A proline in a helical stretch of a putative acetyltransferase from Eubacteriales offered a small, rigid, nonpolar landmark to a nanobody (VHH). All structures and binding outcomes described here were computed, and none was tested by experiment.

Target sequence: MEFRYEAERIYLTDDHGRMAAEITFHQRSDRAMSIDHTYVSPELQGRGVAADLVKAAADRFRARGLKAVPVCSYAVKWFAQHPEEQDLLKNPSV

Starting nanobody: QVQLVESGGGLVQAGGSLRLSCAASGFTSPILLMAWYRQAPGKEREWVAAIIISNGIIKYADSVKGRFTISRDNAKNTVYLQMNSLKPEDTAVYYCYVYTNRVYWGQGTQVTVSA

Structure prediction before any mutation:
């Protein structure tokens, strides 16, 4: 699966060049990326594409030394099911 | 007020056992995951064991599989880590961790395993 990478999203296109799946995020002032939205076209649903997008975003944030704040409900669920990725999340104030 | 209170740390000889407890209280949002992390001096904090609350699936880091057991008392929101066959490499501060869509860390409890 070949994801395309932009500053504030990772996405796939279909055979006609139309956007078929994406994850969007924005950088917060505290060196964390807010994960705002996931979309998967009906044709791609049920194939694990949304999970692959969250994983790709997490890998990119980790490589850049950034933390993640999951806002969209899919991302929250994904992190709740991947304890090995929880270290990427922004810690609350002590 | 959210509180995570760890207990059960201490000094133990290699091959010994310890049982850590974490009492979780004051949460107003559903708990989605409960876990233990550890941090050895000079190292990054690492995940040890977790319970995924929605389905009850338990996961372990490879370094502790077969030696550590995570469990919880659902009625009390208490999570435990039974640590058996302890090695000096297990020496670390152990942190209780809760995720609700926000992250919560305990203050940590020291575990020291002497040769």
């Amino acid at each position: 699966m070949e994801f395309r990478y932009e500053a504030e999203r990772i996405y796939l296109t279909d055979d006609h060049g139309r956007m078929a799946a994406e994850i969007t995020f924005h950088q917060r002032s505290d060196r964390a990326m807010s994960i705002d939205h996931t979309y998967v076209s009906p044709e791609l649903q049920g194939r694990g594409v949304a999970a692959d997008l969250v994983k790709a975003a997490a890998d990119r944030f980790r490589a850049r030394g950034l933390k993640a704040v999951p806002v969209c409900s899919y991302a929250v669920k994904w992190f709740a099911q991947h304890p090995e990725e929880q270290d990427l999340l922004k810690n609350p104030s002590v | 007020q959210v509180q995570l209170v760890e207990s059960g740390g201490g000094l133990v000889q290699a091959g010994g056992s310890l049982r850590l407890s974490c009492a979780a209280s004051g949460f107003t949002s559903p708990i989605l995951l409960m876990a233990w992390y550890r941090q050895a001096p000079g190292k990054e904090r690492e995940w040890v064991a977790a319970i995924i609350i929605s389905n009850g699936i338990i996961k372990y880091a490879d370094s502790v599989k077969g030696r550590f057991t995570i469990s919880r008392d659902n009625a009390k929101n208490t999570v435990y880590l039974q640590m058996n066959s302890l090695k000096p490499e297990d020496t670390a501060v152990y942190y209780c961790y809760v995720y609700t869509n926000r992250v919560y860390w305990g203050q940590g409890t020291q575990v020291t395993v002497s040769a």

Residues are numbered sequentially along each chain, not by an antibody scheme. The target's proline, P83, was surrounded by binder residues L33, W47, A50 and K59, while binder Y37 hydrogen-bonded to its backbone. Nearby, the binder's Y99 lay across target V76, F79, A80, Q86 and L89. Each design was made from the best one so far, called the parent.

## Design 1: I52Y+Y97S

Relative to the parent, I52Y+Y97S was predicted to be highly detrimental to binding. In the parent, I52 of CDR2 rested against target Q81, and Y97 of CDR3 both touched and hydrogen-bonded to target Q86. The variant could not be placed reliably on the target. Added bulk at 52 or a cavity at 97 could have been responsible.

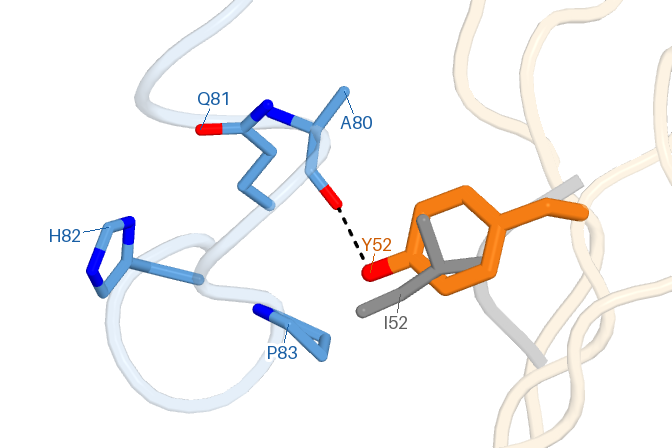
I52Y beside target A80, Q81, H82 and P83, with the old side chain gray, the new one orange and target residues blue. Throughout, dashed lines are the polar contacts of just the one model drawn; the description keeps to bonds found in a majority of the models.

## Design 2: R102K

R102K produced looser predicted binding than the parent. Neither arginine nor lysine at this CDR3 position made lasting contact with the target, and binder Y99 gained a hydrogen bond to the backbone of target V76. The contacts did not explain the decline.

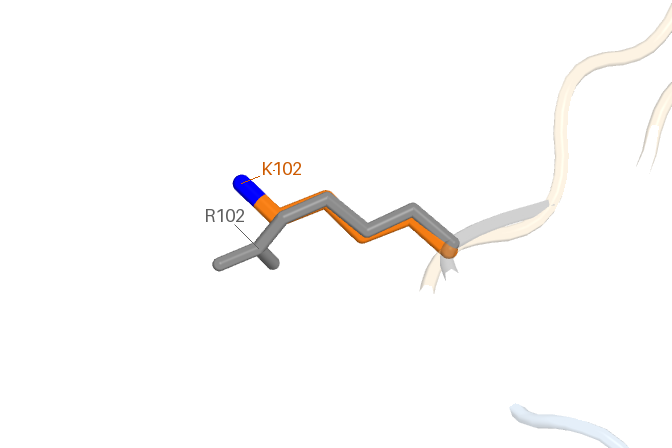
R102K, with no target residue close enough to be drawn.

## Design 3: L32I

Taken on its own, L32I appeared to disfavor binding strongly in the model. L32 of CDR1 had leaned on target A80, but its isomer yielded no dependable complex. Isoleucine branches closer to the backbone than leucine, which may have disturbed the loop.

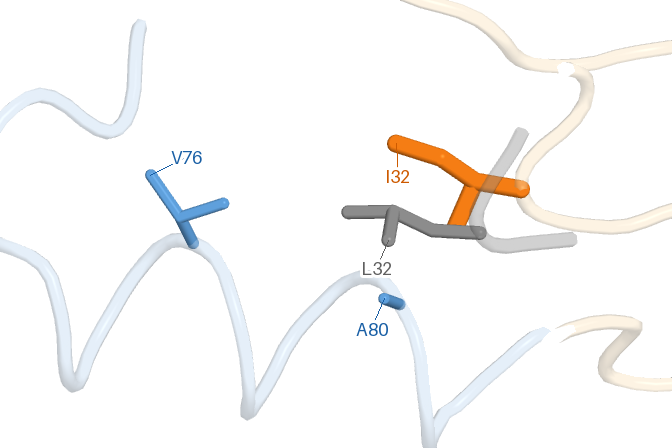
L32I near target V76 and A80.

## Design 4: L33I+Y99W

For L33I+Y99W, the computed verdict was worse. In CDR1, I33 added target A80 and Q86 to leucine's contact with P83, while W99 kept tyrosine's partners and reached P70. Binder N55 gained a hydrogen bond to target Q81, and binder K59 a salt bridge to E84. However, L32 left target A80, and Y37 lost its bond to the P83 backbone. The larger ring or the reshaped residue 33 may have shifted the binder out of register.

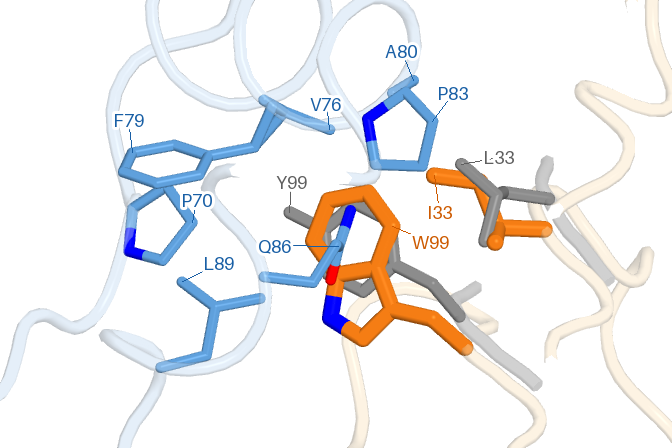
L33I+Y99W among target P70, V76, F79, A80, P83, Q86 and L89.

## Design 5: L33S+I52T

L33S+I52T was expected to be very damaging to binding. The binder's L33 and I52 had covered target P83 and Q81, respectively, and no credible binding mode emerged without them. Smaller, hydroxyl-bearing side chains probably offered too little nonpolar surface, though either substitution could have dominated.

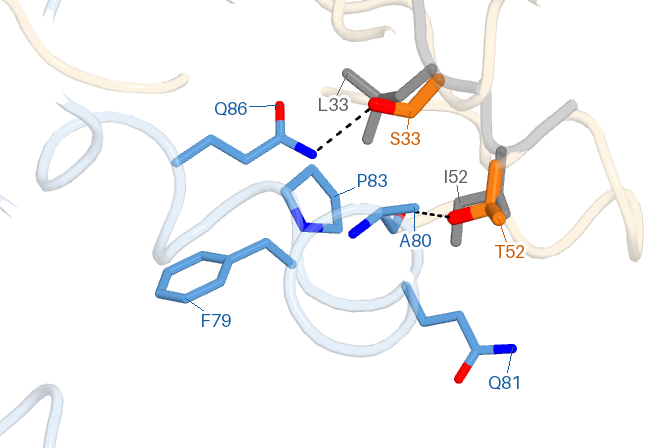
L33S+I52T near target F79, A80, Q81, P83 and Q86.

## Design 6: S54N+Y104G

S54N+Y104G gave much looser predicted binding than the parent. S54 of CDR2 had only grazed target Q81, and Y104 of CDR3 had no persistent partner, yet the variant found no convincing orientation. Lost contacts could hardly account for this, although glycine may have loosened CDR3.

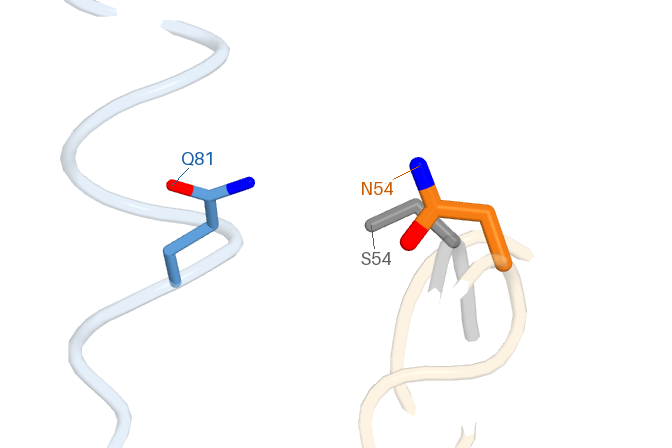
S54N near target Q81, with the variant laid onto the parent's pose.

## Design 7: I57E+N101D

Together, I57E+N101D appeared neutral for predicted binding. Position 57 in CDR2 stayed clear of the target, and D101 in CDR3 touched target V76 as asparagine had. The new charges presumably remained exposed to solvent, and the parent was retained.

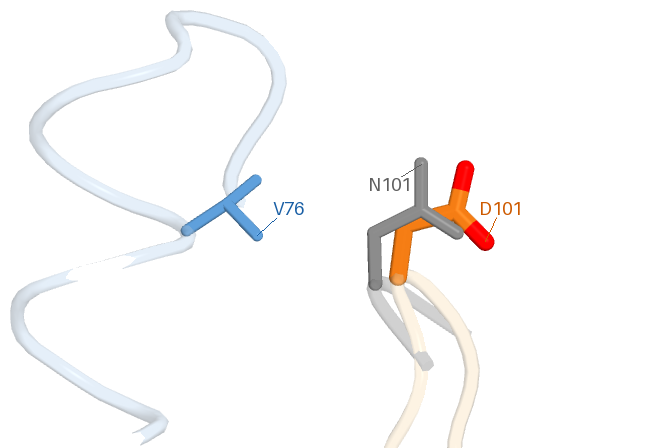
N101D beside target V76.

## Design 8: A50T

The prediction for A50T was far worse. The methyl group of A50, in CDR2, had sat directly against target P83, and with threonine the complex was no longer reliably modelled. This single substitution suggested that the space beside the proline had little room for a larger, more polar side chain.

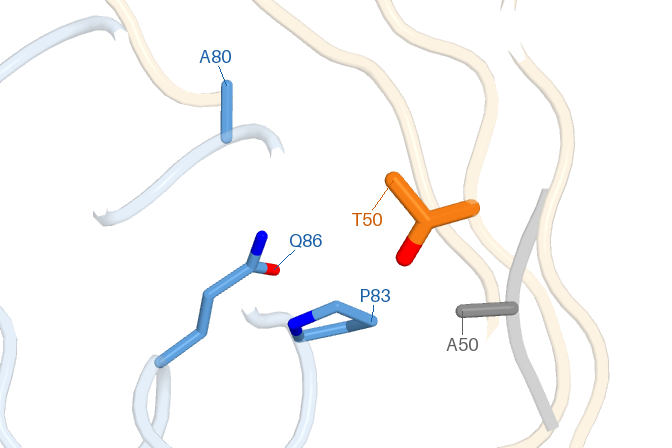
A50T facing target A80, P83 and Q86.

## Design 9: L32A+Y99F

L32A+Y99F was likely, by computation, to be detrimental to binding. A32 only brushed target A80, where leucine had made firm contact, while F99 kept all of tyrosine's packing partners. The shortened side chain or the missing hydroxyl could each have carried the cost.

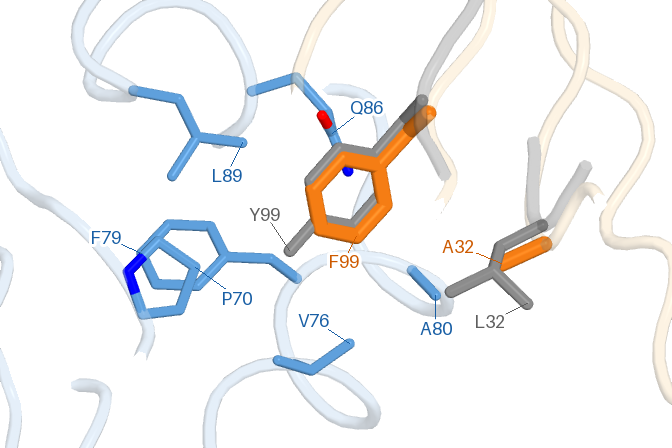
L32A+Y99F near target P70, V76, F79, A80, Q86 and L89.

## Design 10: S54M+Y104V

S54M+Y104V loosened predicted binding. Methionine skimmed target Q81 as serine had, and position 104 still lacked a regular partner. Elsewhere, binder K59 gained a salt bridge to target E84 and Y99 a hydrogen bond to V76, but Y37 lost its bond to the P83 backbone. The same loss had accompanied design 4, hinting that this bond mattered more than the salt bridge.

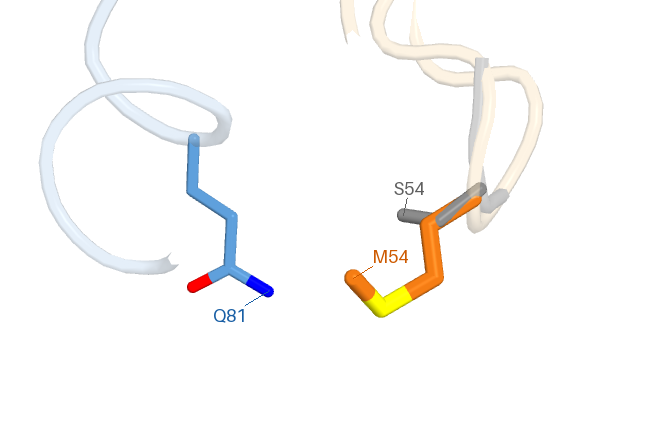
S54M beside target Q81.

## Design 11: I52V+Y99H

As a pair, I52V+Y99H appeared to disfavor modelled binding heavily, and no trustworthy complex was obtained. Valine shortened the side chain that had met target Q81. Histidine brought a smaller, more polar ring to the patch around target F79 and L89, plausibly a poor match for that largely nonpolar surface.

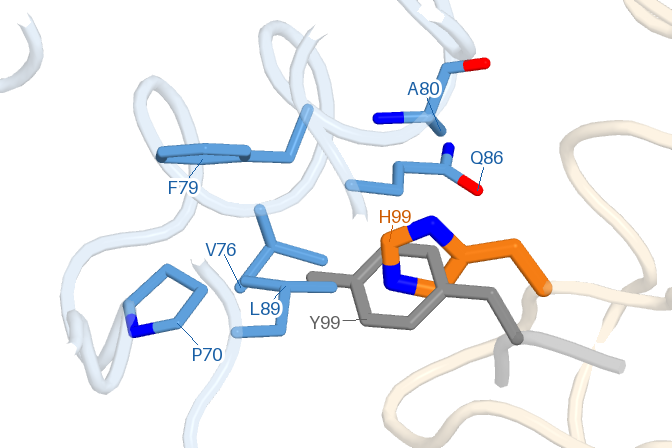
Y99H facing target P70, V76, F79, A80, Q86 and L89.

## Design 12: S54D+V103P

For S54D+V103P, the computed verdict was better. D54 gave up serine's marginal contact with target Q81. In CDR3, V103 had touched only target L89, whereas P103 also reached N91 and P92 in the same loop. Binder Y99 exchanged packing against target V76 for a hydrogen bond to its backbone. Proline may have stiffened CDR3 in a complementary shape, although its effect was not isolated. This design became the parent.

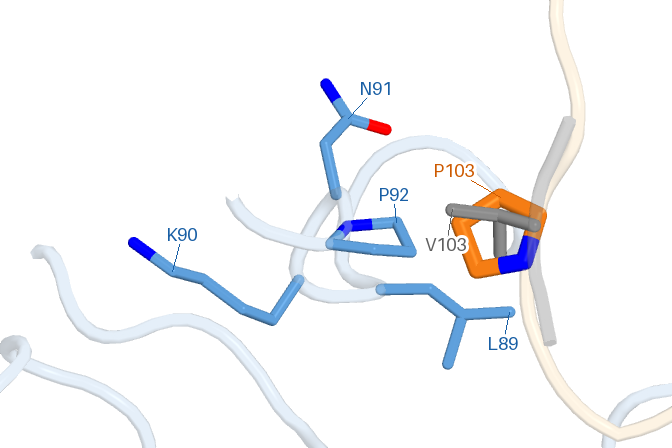
V103P against target L89, K90, N91 and P92.

## Design 13: Y97L

Relative to the new parent, Y97L was predicted to benefit binding. Leucine kept the contact with target Q86 but could not form tyrosine's hydrogen bond. Binder L33 now reached Q86 too, and Y104 replaced P103 against target P92. A more compact nonpolar side chain may have let its neighbors settle closer, outweighing the lost bond. Y97L was carried forward.

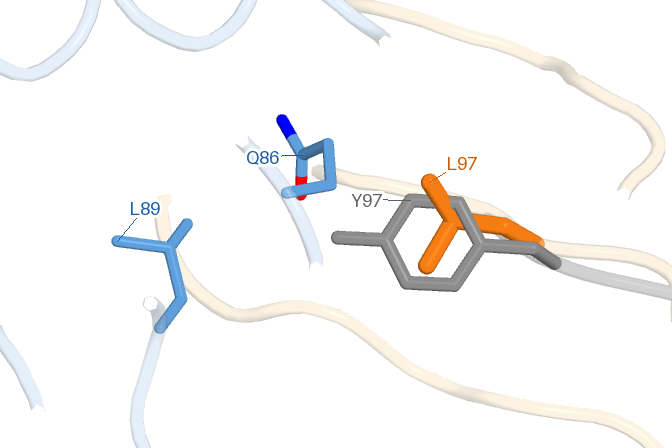
Y97L beside target Q86 and L89.

## Design 14: A50K+D54Y

A50K+D54Y produced far looser predicted binding, with no well-defined complex. D54 had been free of the target, whereas A50 abutted target P83. As with threonine, crowding at position 50 was the likeliest cause, here compounded by a charge, although Y54 may have contributed.

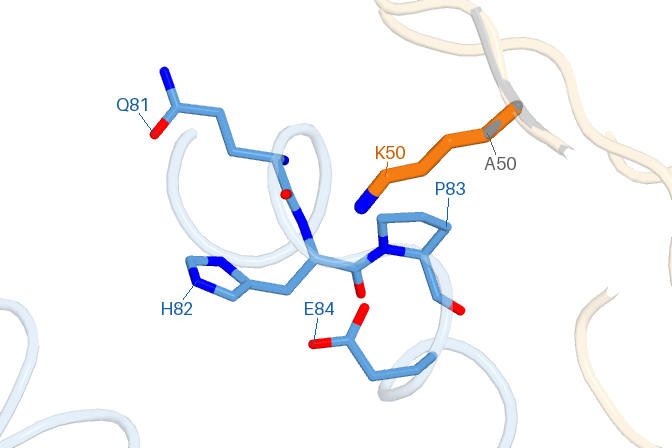
A50K near target Q81, H82, P83 and E84, with the variant laid onto the parent's pose.

## Design 15: L33V+Y99F

In combination, L33V+Y99F appeared to disfavor binding in the model. L33 had by now spanned target A80, P83 and Q86, but valine reached only A80. F99, lacking a hydroxyl, rested against target V76 without bonding to its backbone, and binder Y37 lost its packing against Q86. Both substitutions removed interactions, so neither could be singled out.

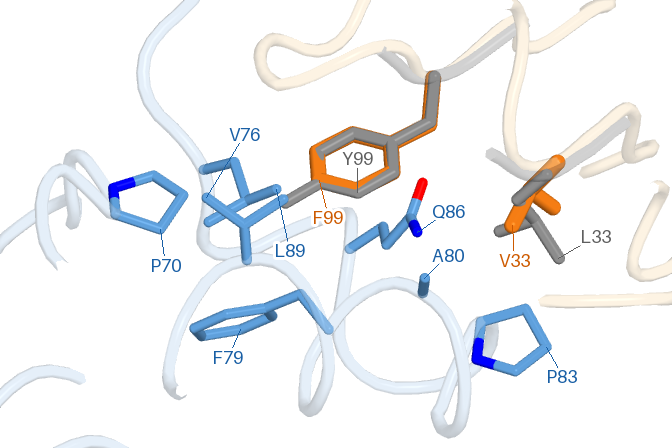
L33V+Y99F among target P70, V76, F79, A80, P83, Q86 and L89.

## Design 16: L33Y+R102T

The prediction for L33Y+R102T was far worse, and the variant had no reliable placement. Tyrosine may have been too large for leucine's niche among target A80, P83 and Q86. Threonine also shortened residue 102, which in this parent lay against target P92.

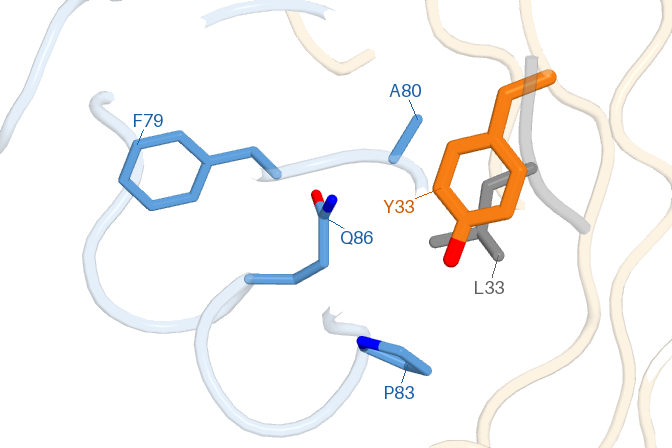
L33Y near target F79, A80, P83 and Q86.

## Design 17: N101G+R102K

N101G+R102K was expected to be beneficial for binding and was kept. N101 had pressed against target V76, whereas glycine only skirted V76 and P70. K102 preserved arginine's contact with target P92, and binder P103 regained its own. Glycine may have eased the CDR3 turn. R102K alone had been unfavorable in the starting design, so its effect here may have depended on the remodelled loop.

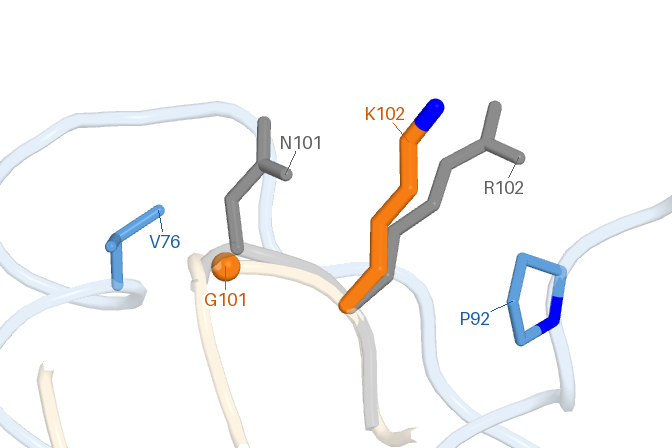
N101G+R102K near target V76 and P92.

## What the target preferred

The best design overall was design 17, carrying S54D+Y97L+N101G+R102K+V103P. Its interface was modelled with confidence, and its predicted binding was far better than that of the starting nanobody.

Final nanobody: QVQLVESGGGLVQAGGSLRLSCAASGFTSPILLMAWYRQAPGKEREWVAAIIIDNGIIKYADSVKGRFTISRDNAKNTVYLQMNSLKPEDTAVYYCLVYTGKPYWGQGTQVTVSA

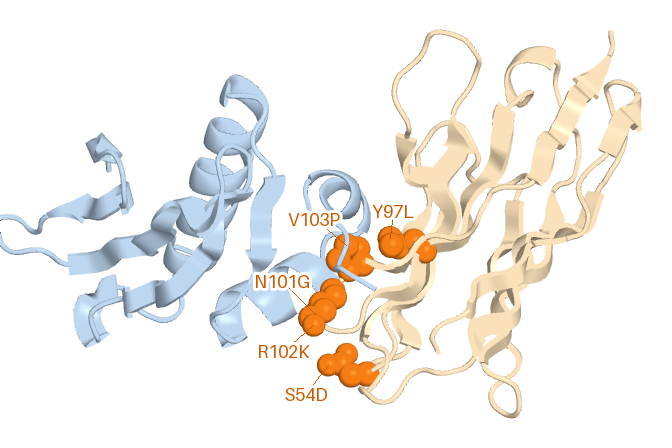
The whole final complex, with the target pale blue, the binder pale orange and side chains that differ from the start as orange spheres.

The predictions favored a close, largely nonpolar fit around target P83, with a small alanine at binder position 50, leucine at 33 and the framework ring of W47. Binder Y37 and K59 supplied hydrogen bonds to the neighboring target backbone, and I52 covered Q81. Target Q86 was better served by leucine than by tyrosine at 97. At 99, the predictions favored tyrosine, whose ring covered target F79, A80 and L89 and which could also bond to the V76 backbone. The target loop from L89 to P92 suited a CDR3 with glycine at 101 and proline at 103, with K102, P103 and Y104 gathered around P92 and framework W105 hydrogen-bonded to N91.

The clearest changes to avoid were enlarging position 50 and placing isoleucine at 32. Every design that altered 33, 52 or 99 also fared worse, though always with a second substitution present. Throughout, the predictions appeared to reward fit and preserved backbone hydrogen bonds more than added contacts alone.